# Substitutions in a minibinder against an acyl carrier protein

The target is the acyl carrier protein of Balneatrix alpica.

Target sequence: MSLIALLQQQFPEAQLDSADPHLAMGSFAAWDSMGHFNLMLLIEQHYEVRFEPEELSECRSLAQIRAALQAKGVTSV

Starting binder sequence: SNLTVEEVVAKMEKIIKGIEELEAKVKAKKLSKDLEYKLEMMHEYITWLLRKVKEDGKDAEEILAEAEDEFAYVVRKTKEIEEALAQ

This is the structural model for those sequences.
């Protein structure tokens, strides 16, 4: 399951543009701080990784999340 | 309203205490493993946010608002689960 698919799972009513390189917290109303927290936990469970609190605070875009996952050894994001 | 850093710290400490109490209840009653996990992660995150507020006070009201939203969410979810299990 890709990051875009996880994003759609967390935000099932969102109209996601998978080609948008700037998807981030705030791209649509449901992606607020609470939605972001739940999204990050969903990602943790899927990839079997743990995000540090600093990462939860600082990784706000899809690109940042992808980079953080790659740094943790996840290569198929 | 403009809160002092001290007031923000006091409010965040109450939220952390509330999370701890909620975590204990969710665990003891075995309400939901998913909620247990969320509460554990939330406790770590909000505790880290509190340390940042204590260190320099930057964005204290914004950080408090975030903590309040997160706590309100888990309180609502816990209540929903308790009500569903009571039926």
């Amino acid at each position: 399951m890709s990051l875009i698919a996880l994003l759609q799972q967390q935000f099932p009513e969102a109209q996601l543009d998978s080609a948008d390189p700037h998807l981030a917290m705030g791209s649509f109303a449901a992606w607020d701080s609470m939605g972001h927290f739940n999204l990050m936990l969903l990602i943790e469970q899927h990839y079997e990784v743990r995000f540090e609190p600093e990462e939860l605070s600082e990784c706000r875009s899809l690109a940042q999340i992808r980079a953080a996952l790659q740094a943790k050894g996840v290569t198929s994001v | 309203s403009n809160l002092t850093v001290e007031e923000v710290v006091a409010k965040m400490e109450k939220i952390i205490k509330g999370i701890e109490e909620l975590e204990a209840k969710v665990k003891a009653k075995k309400l939901s493993k998913d909620l247990e996990y969320k509460l554990e992660m939330m406790h770590e995150y909000i505790t880290w946010l509190l340390r940042k507020v204590k260190e320099d006070g930057k964005d204290a009201e914004e950080i408090l608002a975030e903590a309040e939203d997160e706590f309100a969410y888990v309180v609502r979810k816990t209540k929903e689960i308790e009500e569903a299990l009571a039926q």

All structures and binding effects here are model predictions, and experiments might show something different.

## 1. Design M42->Q

Bearing the M42->Q substitution, the binder is predicted to bind the target much less strongly than its parent, the best design so far. M42, in the binder's second helix, lies against target F37. With glutamine, the complex cannot be placed reliably, so no new contacts can be read. A polar amide is probably a poor replacement for a flexible, nonpolar side chain beside this aromatic ring. The starting design remains the parent.

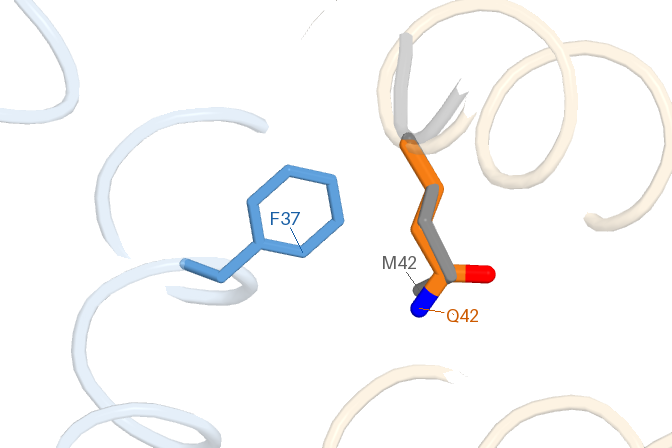
M42->Q near target F37, with the variant laid onto the parent's pose, the old side chain in gray, the new one in orange and target residues in blue. Dashes in these pictures mark polar contacts in a single prediction; the text follows the consensus of the predictions, so the two can differ.

## 2. Design Y73->W

Applied to this binder, Y73->W is predicted to be highly detrimental to binding. Y73, in the third helix, rests against target M34 and N38. The tryptophan variant has no dependable binding arrangement. Its larger ring system may fit poorly here, and it lacks the hydroxyl that tyrosine can offer a polar neighbor. Y73 is retained.

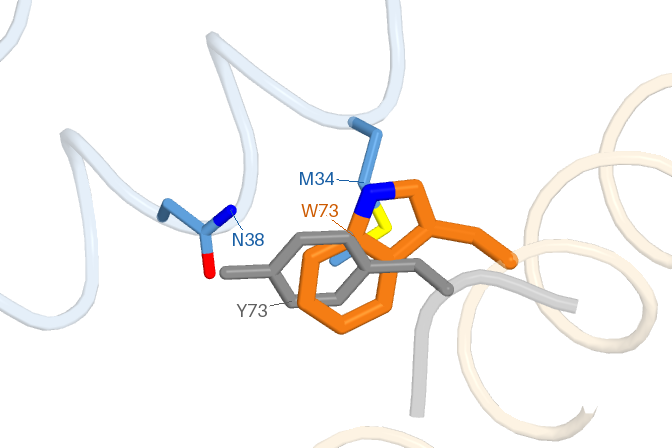
Y73->W, shown with target M34 and N38.

## 3. Design W48->H

Predicted affinity for the W48->H variant goes down. In the parent, this second-helix tryptophan covers target P53, E54 and S57, whereas the variant's placement is uncertain. A broad aromatic face suits a proline ring, and the smaller, more polar histidine probably covers this patch less well. The substitution is dropped.

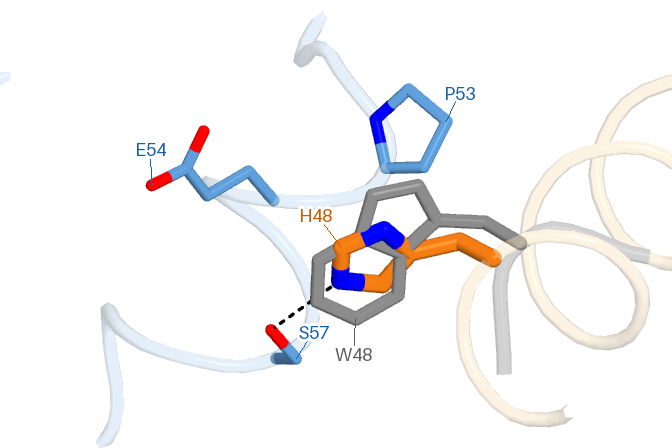
W48->H beside target P53, E54 and S57.

## 4. Design E70->Y

With E70->Y in place, predicted binding is much stronger than for the parent. The glutamate, in the third helix, contacts target M34; tyrosine keeps that contact and adds target S33. The likely benefit is that an aromatic ring replaces a charged group next to a nonpolar methionine. This design becomes the parent, and in its structure binder K38 and Y73 both hydrogen-bond to target N38.

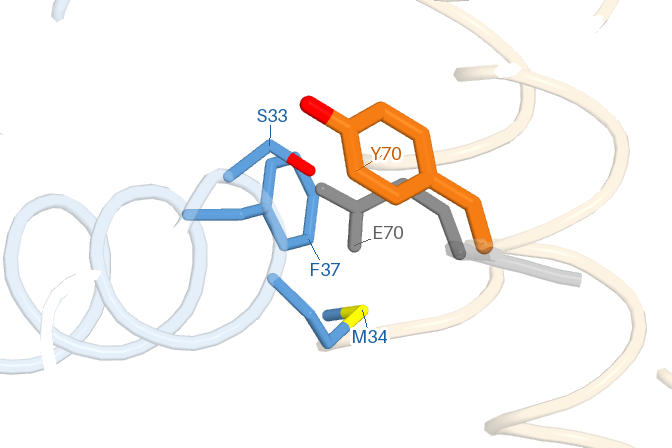
E70->Y, shown with target S33, M34 and F37.

## 5. Design D69->E

For binding to the target, D69->E is predicted to be inconsequential. D69, in the third helix, has no consistent contact with the target, and the longer glutamate only grazes target S33. With the charge unchanged, such a marginal contact apparently adds little. The parent keeps D69.

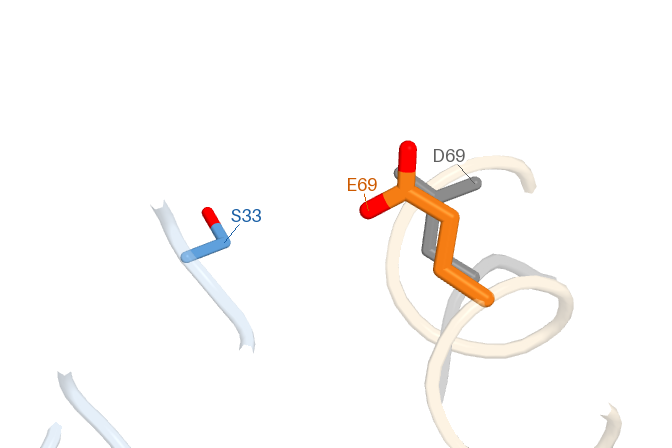
D69->E near target S33.

## 6. Design K38->L

Bearing the K38->L substitution, the binder is expected to bind less strongly. K38, in the second helix, hydrogen-bonds to target N38 and lies along target L41. Leucine keeps the L41 contact and reaches target F37 but loses the hydrogen bond, while binder M41 gains contacts with target F37 and L56. The added nonpolar contact does not pay off, perhaps because a branched side chain fits this site less well than a slender, flexible one. K38 stays.

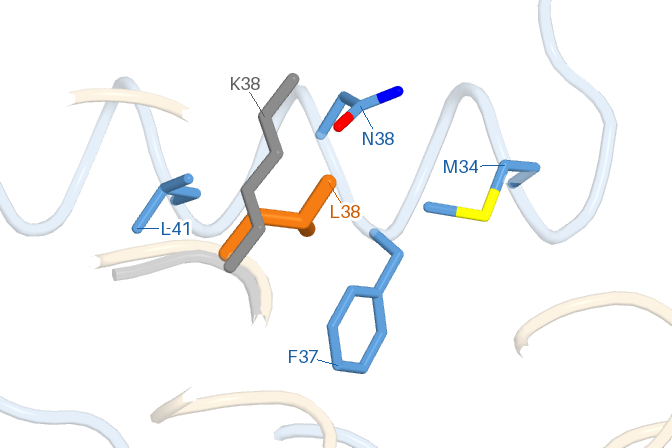
K38->L among target M34, F37, N38 and L41.

## 7. Design Y73->K

Applied to the parent, Y73->K is predicted to be strongly detrimental. Lysine still touches target M34 and forms a salt bridge with target D32, and binder Y70 gains a hydrogen bond to the backbone of target S33. However, both the ring and its hydrogen bond to target N38 are gone. The new polar contacts appear to be worth much less than tyrosine's fit between M34 and N38, and the substitution is rejected.

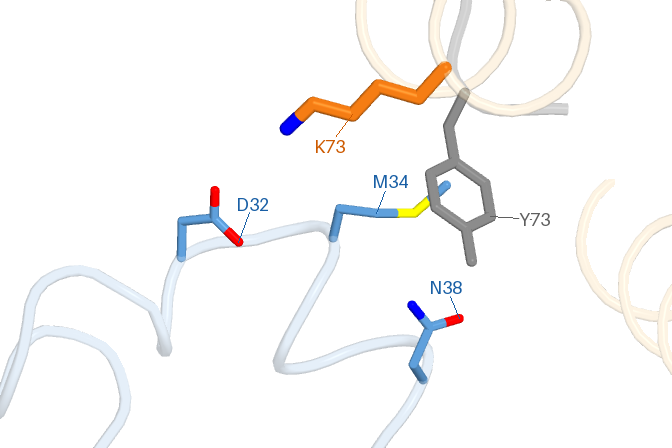
Y73->K, shown with target D32, M34 and N38.

## 8. Design Y37->K

Predicted affinity for the Y37->K variant falls. Y37, in the second helix, sits against target L41 and Q45 and hydrogen-bonds to target E44. Lysine only brushes L41 and Q45 and, despite its positive charge, forms no salt bridge with E44. Elsewhere, binder M41 gains target F37 and L56, while binder Y45 loses F37. The site seems to need the ring's surface and the reach of its hydroxyl, so Y37 is kept.

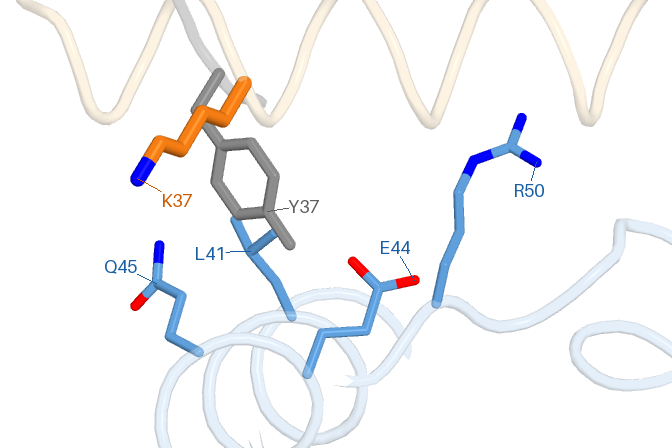
Y37->K beside target L41, E44, Q45 and R50.

## 9. Design Y73->L

With Y73->L in place, computed binding is far weaker than for the parent. Leucine preserves the contact with target M34, which binder D69 now also touches. Target N38, however, loses its hydrogen bonds to both position 73 and binder K38. As with lysine, contact with M34 is apparently not enough without a group that also engages N38. The parent is unchanged.

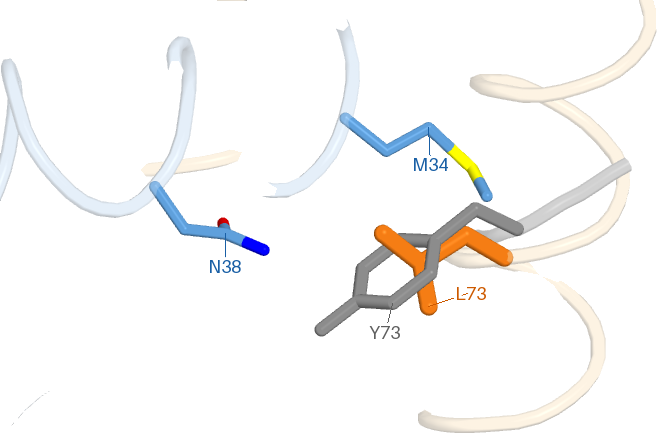
Y73->L near target M34 and N38.

## 10. Design Y37->L and Y73->W

For binding to the target, the combination of Y37->L and Y73->W is predicted to be very harmful. L37 keeps only a faint contact with target Q45, losing target L41 and the hydrogen bond to target E44. W73 lies against target M34 but does not hydrogen-bond to N38. Binder M41 picks up target F37, M40 and L56 without rescuing the design. The loss cannot be divided between the substitutions, although Y73->W alone is already damaging in the starting design. Neither is carried forward.

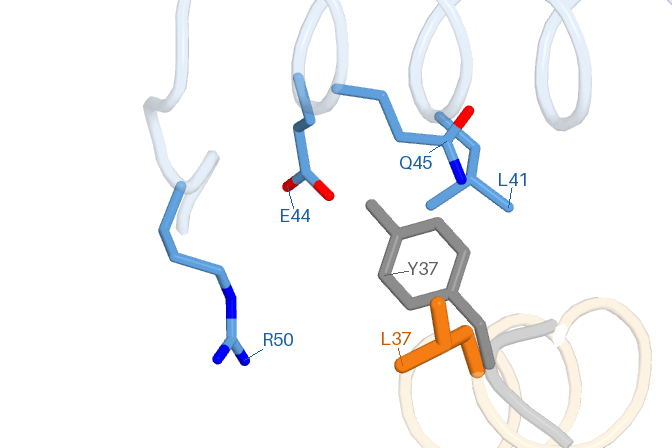
Y37->L, shown with target L41, E44, Q45 and R50.

## 11. Design K38->R

Bearing the K38->R substitution, the binder has weaker predicted binding. Arginine reproduces lysine's hydrogen bond to target N38 and its contact with target L41, and binder D34 gains a hydrogen bond to target Q45. These contacts do not explain the decline. Together with the leucine result, it may mean that shape matters here, since both replacements are broader at the tip than lysine. K38 is retained.

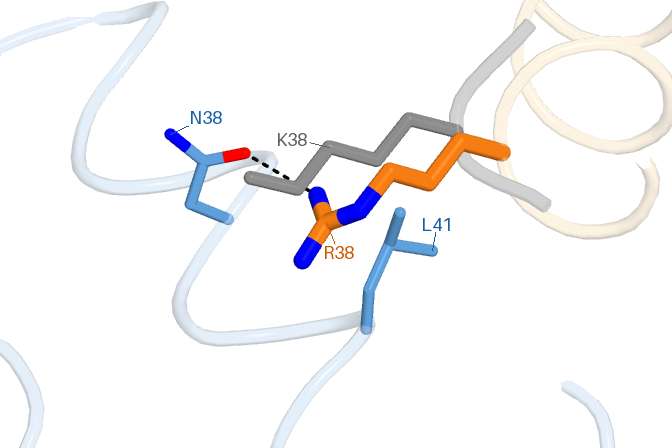
K38->R beside target N38 and L41.

## 12. Design L49->K and Y70->F

Applied together, L49->K and Y70->F are predicted to be beneficial for binding. L49, in the second helix, has no persistent target contact, whereas K49 hydrogen-bonds to target S57, although it also approaches the like-charged target R60. F70 keeps the contacts with target S33 and M34 and adds F37, while binder Y45 loses target P53.

The gain could come from the new hydrogen bond, from a wholly nonpolar ring settling beside M34 and F37, or from both. Neither substitution is tested alone. Both are carried into the new parent.

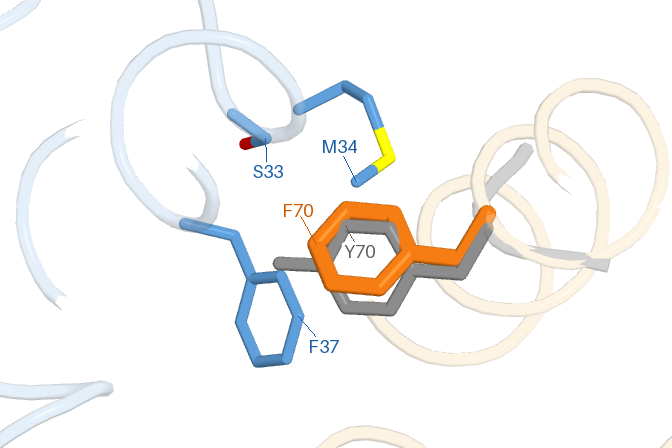
Y70->F, shown with target S33, M34 and F37.

## 13. Design W48->N and F70->Y

Predicted affinity for the variant with W48->N and F70->Y drops sharply. In the parent, W48 covers target P53, E54 and S57, and F70 meets target S33, M34 and F37. The variant yields no trustworthy complex. Position 48 is the likelier cause, since histidine there also weakens predicted binding and tyrosine at 70 serves well in an earlier parent, but this design cannot separate the effects. Both substitutions are discarded.

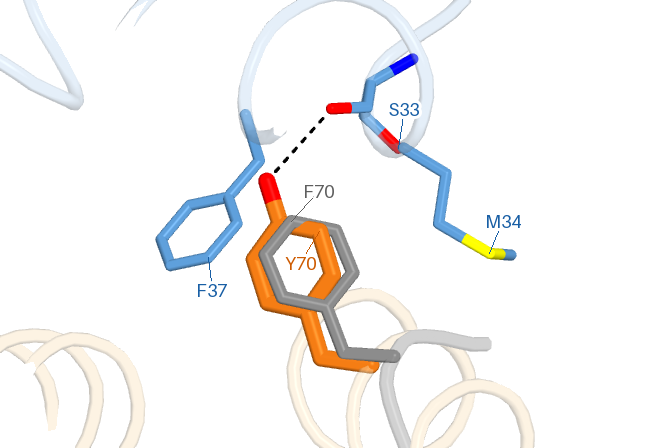
F70->Y near target S33, M34 and F37.

## 14. Design M41->R

With M41->R in place, modelled binding is stronger than for the parent. M41, in the second helix, contacts target L41 and R50. Arginine keeps both contacts and adds a salt bridge with target E44 and a hydrogen bond to the backbone of target F51. Its long stem can stand in for methionine while its charged tip reaches polar partners, which probably outweighs the nearby positive charge of R50. This design becomes the parent.

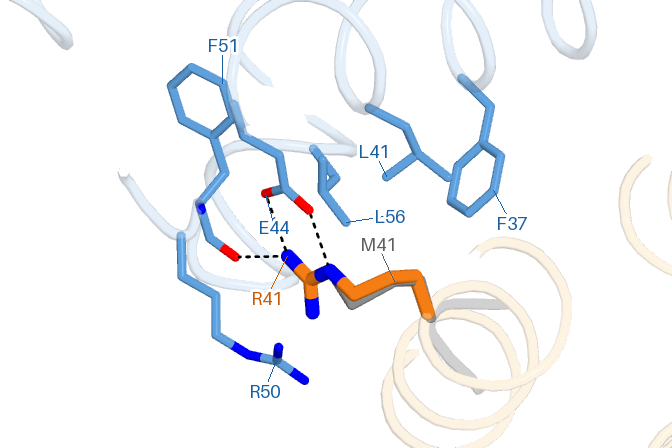
M41->R among target F37, L41, E44, R50, F51 and L56.

## 15. Design K33->E

For binding to the target, K33->E is predicted to make little difference. Neither lysine nor glutamate at this second-helix position holds a contact with the target, which probably explains why reversing the charge has no clear effect. The parent keeps K33.

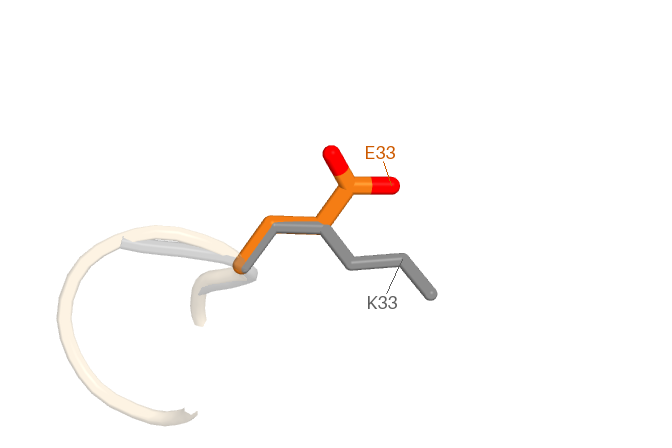
K33->E, with no target residue close enough to be drawn.

## 16. Design K38->M and Y45->L

Bearing the K38->M and Y45->L substitutions, the binder is predicted to bind with about unchanged strength. M38 keeps the contact with target L41 but gives up the hydrogen bond to target N38. L45, in the second helix, touches target F37, L56 and S57, just as tyrosine does. Binder R41 gains target F37, and binder K49 loses its hydrogen bond to S57.

The result suggests that neither lost hydrogen bond is indispensable and that position 45 need not be aromatic, although opposing effects could be cancelling. Methionine, like lysine, is unbranched, which fits a preference for that shape at 38. Neither substitution is adopted.

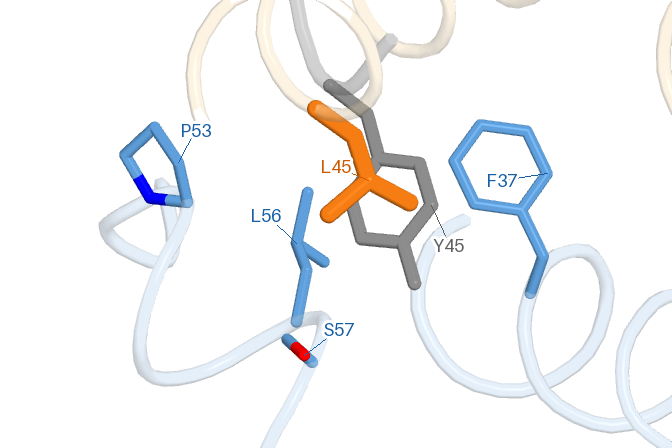
Y45->L, shown with target F37, P53, L56 and S57.

## Final design

The best design overall is design 14, which carries M41->R, L49->K and E70->F relative to the start. Its predicted binding is far stronger than that of the starting binder, and its interface is modelled with confidence.

Final binder sequence: SNLTVEEVVAKMEKIIKGIEELEAKVKAKKLSKDLEYKLERMHEYITWKLRKVKEDGKDAEEILAEAEDFFAYVVRKTKEIEEALAQ

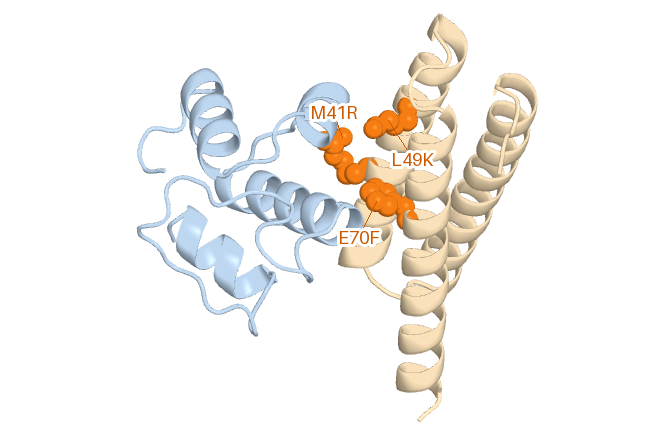
The whole final complex, with the target in pale blue, the binder in pale orange and the side chains that differ from the start as orange spheres.

## What the target wants from a binder

The predictions favor nonpolar and aromatic side chains around target M34 and F37. Binder position 70 does well with a ring in place of glutamate, and position 42 prefers methionine to glutamine. Position 45 supplies nonpolar contact with target F37 and L56, through tyrosine or possibly leucine. At position 48, the broad ring of tryptophan is favored over target P53, E54 and S57.

Where nonpolar and polar target groups adjoin, the predictions favor side chains that serve both. Binder Y73 spans target M34 and N38, and binder Y37 covers target L41 and Q45 while bonding to E44. Binder R41 lies along target L41 and reaches E44 and the F51 backbone. Position 38 appears to suit a slender chain such as lysine. Binder K49 bonds to target S57, though its separate value is unknown, and binder E40 and E44 form salt bridges with target R50, though neither is varied.

The predictions argue against replacing the binder's tyrosines at 37 and 73, putting smaller polar residues at 48 or glutamine at 42, and using leucine or arginine at 38. The substitutions tried at peripheral positions 33 and 69 offer no clear gain. Extra contacts alone are a poor guide, since several designs acquire them while their predicted binding weakens.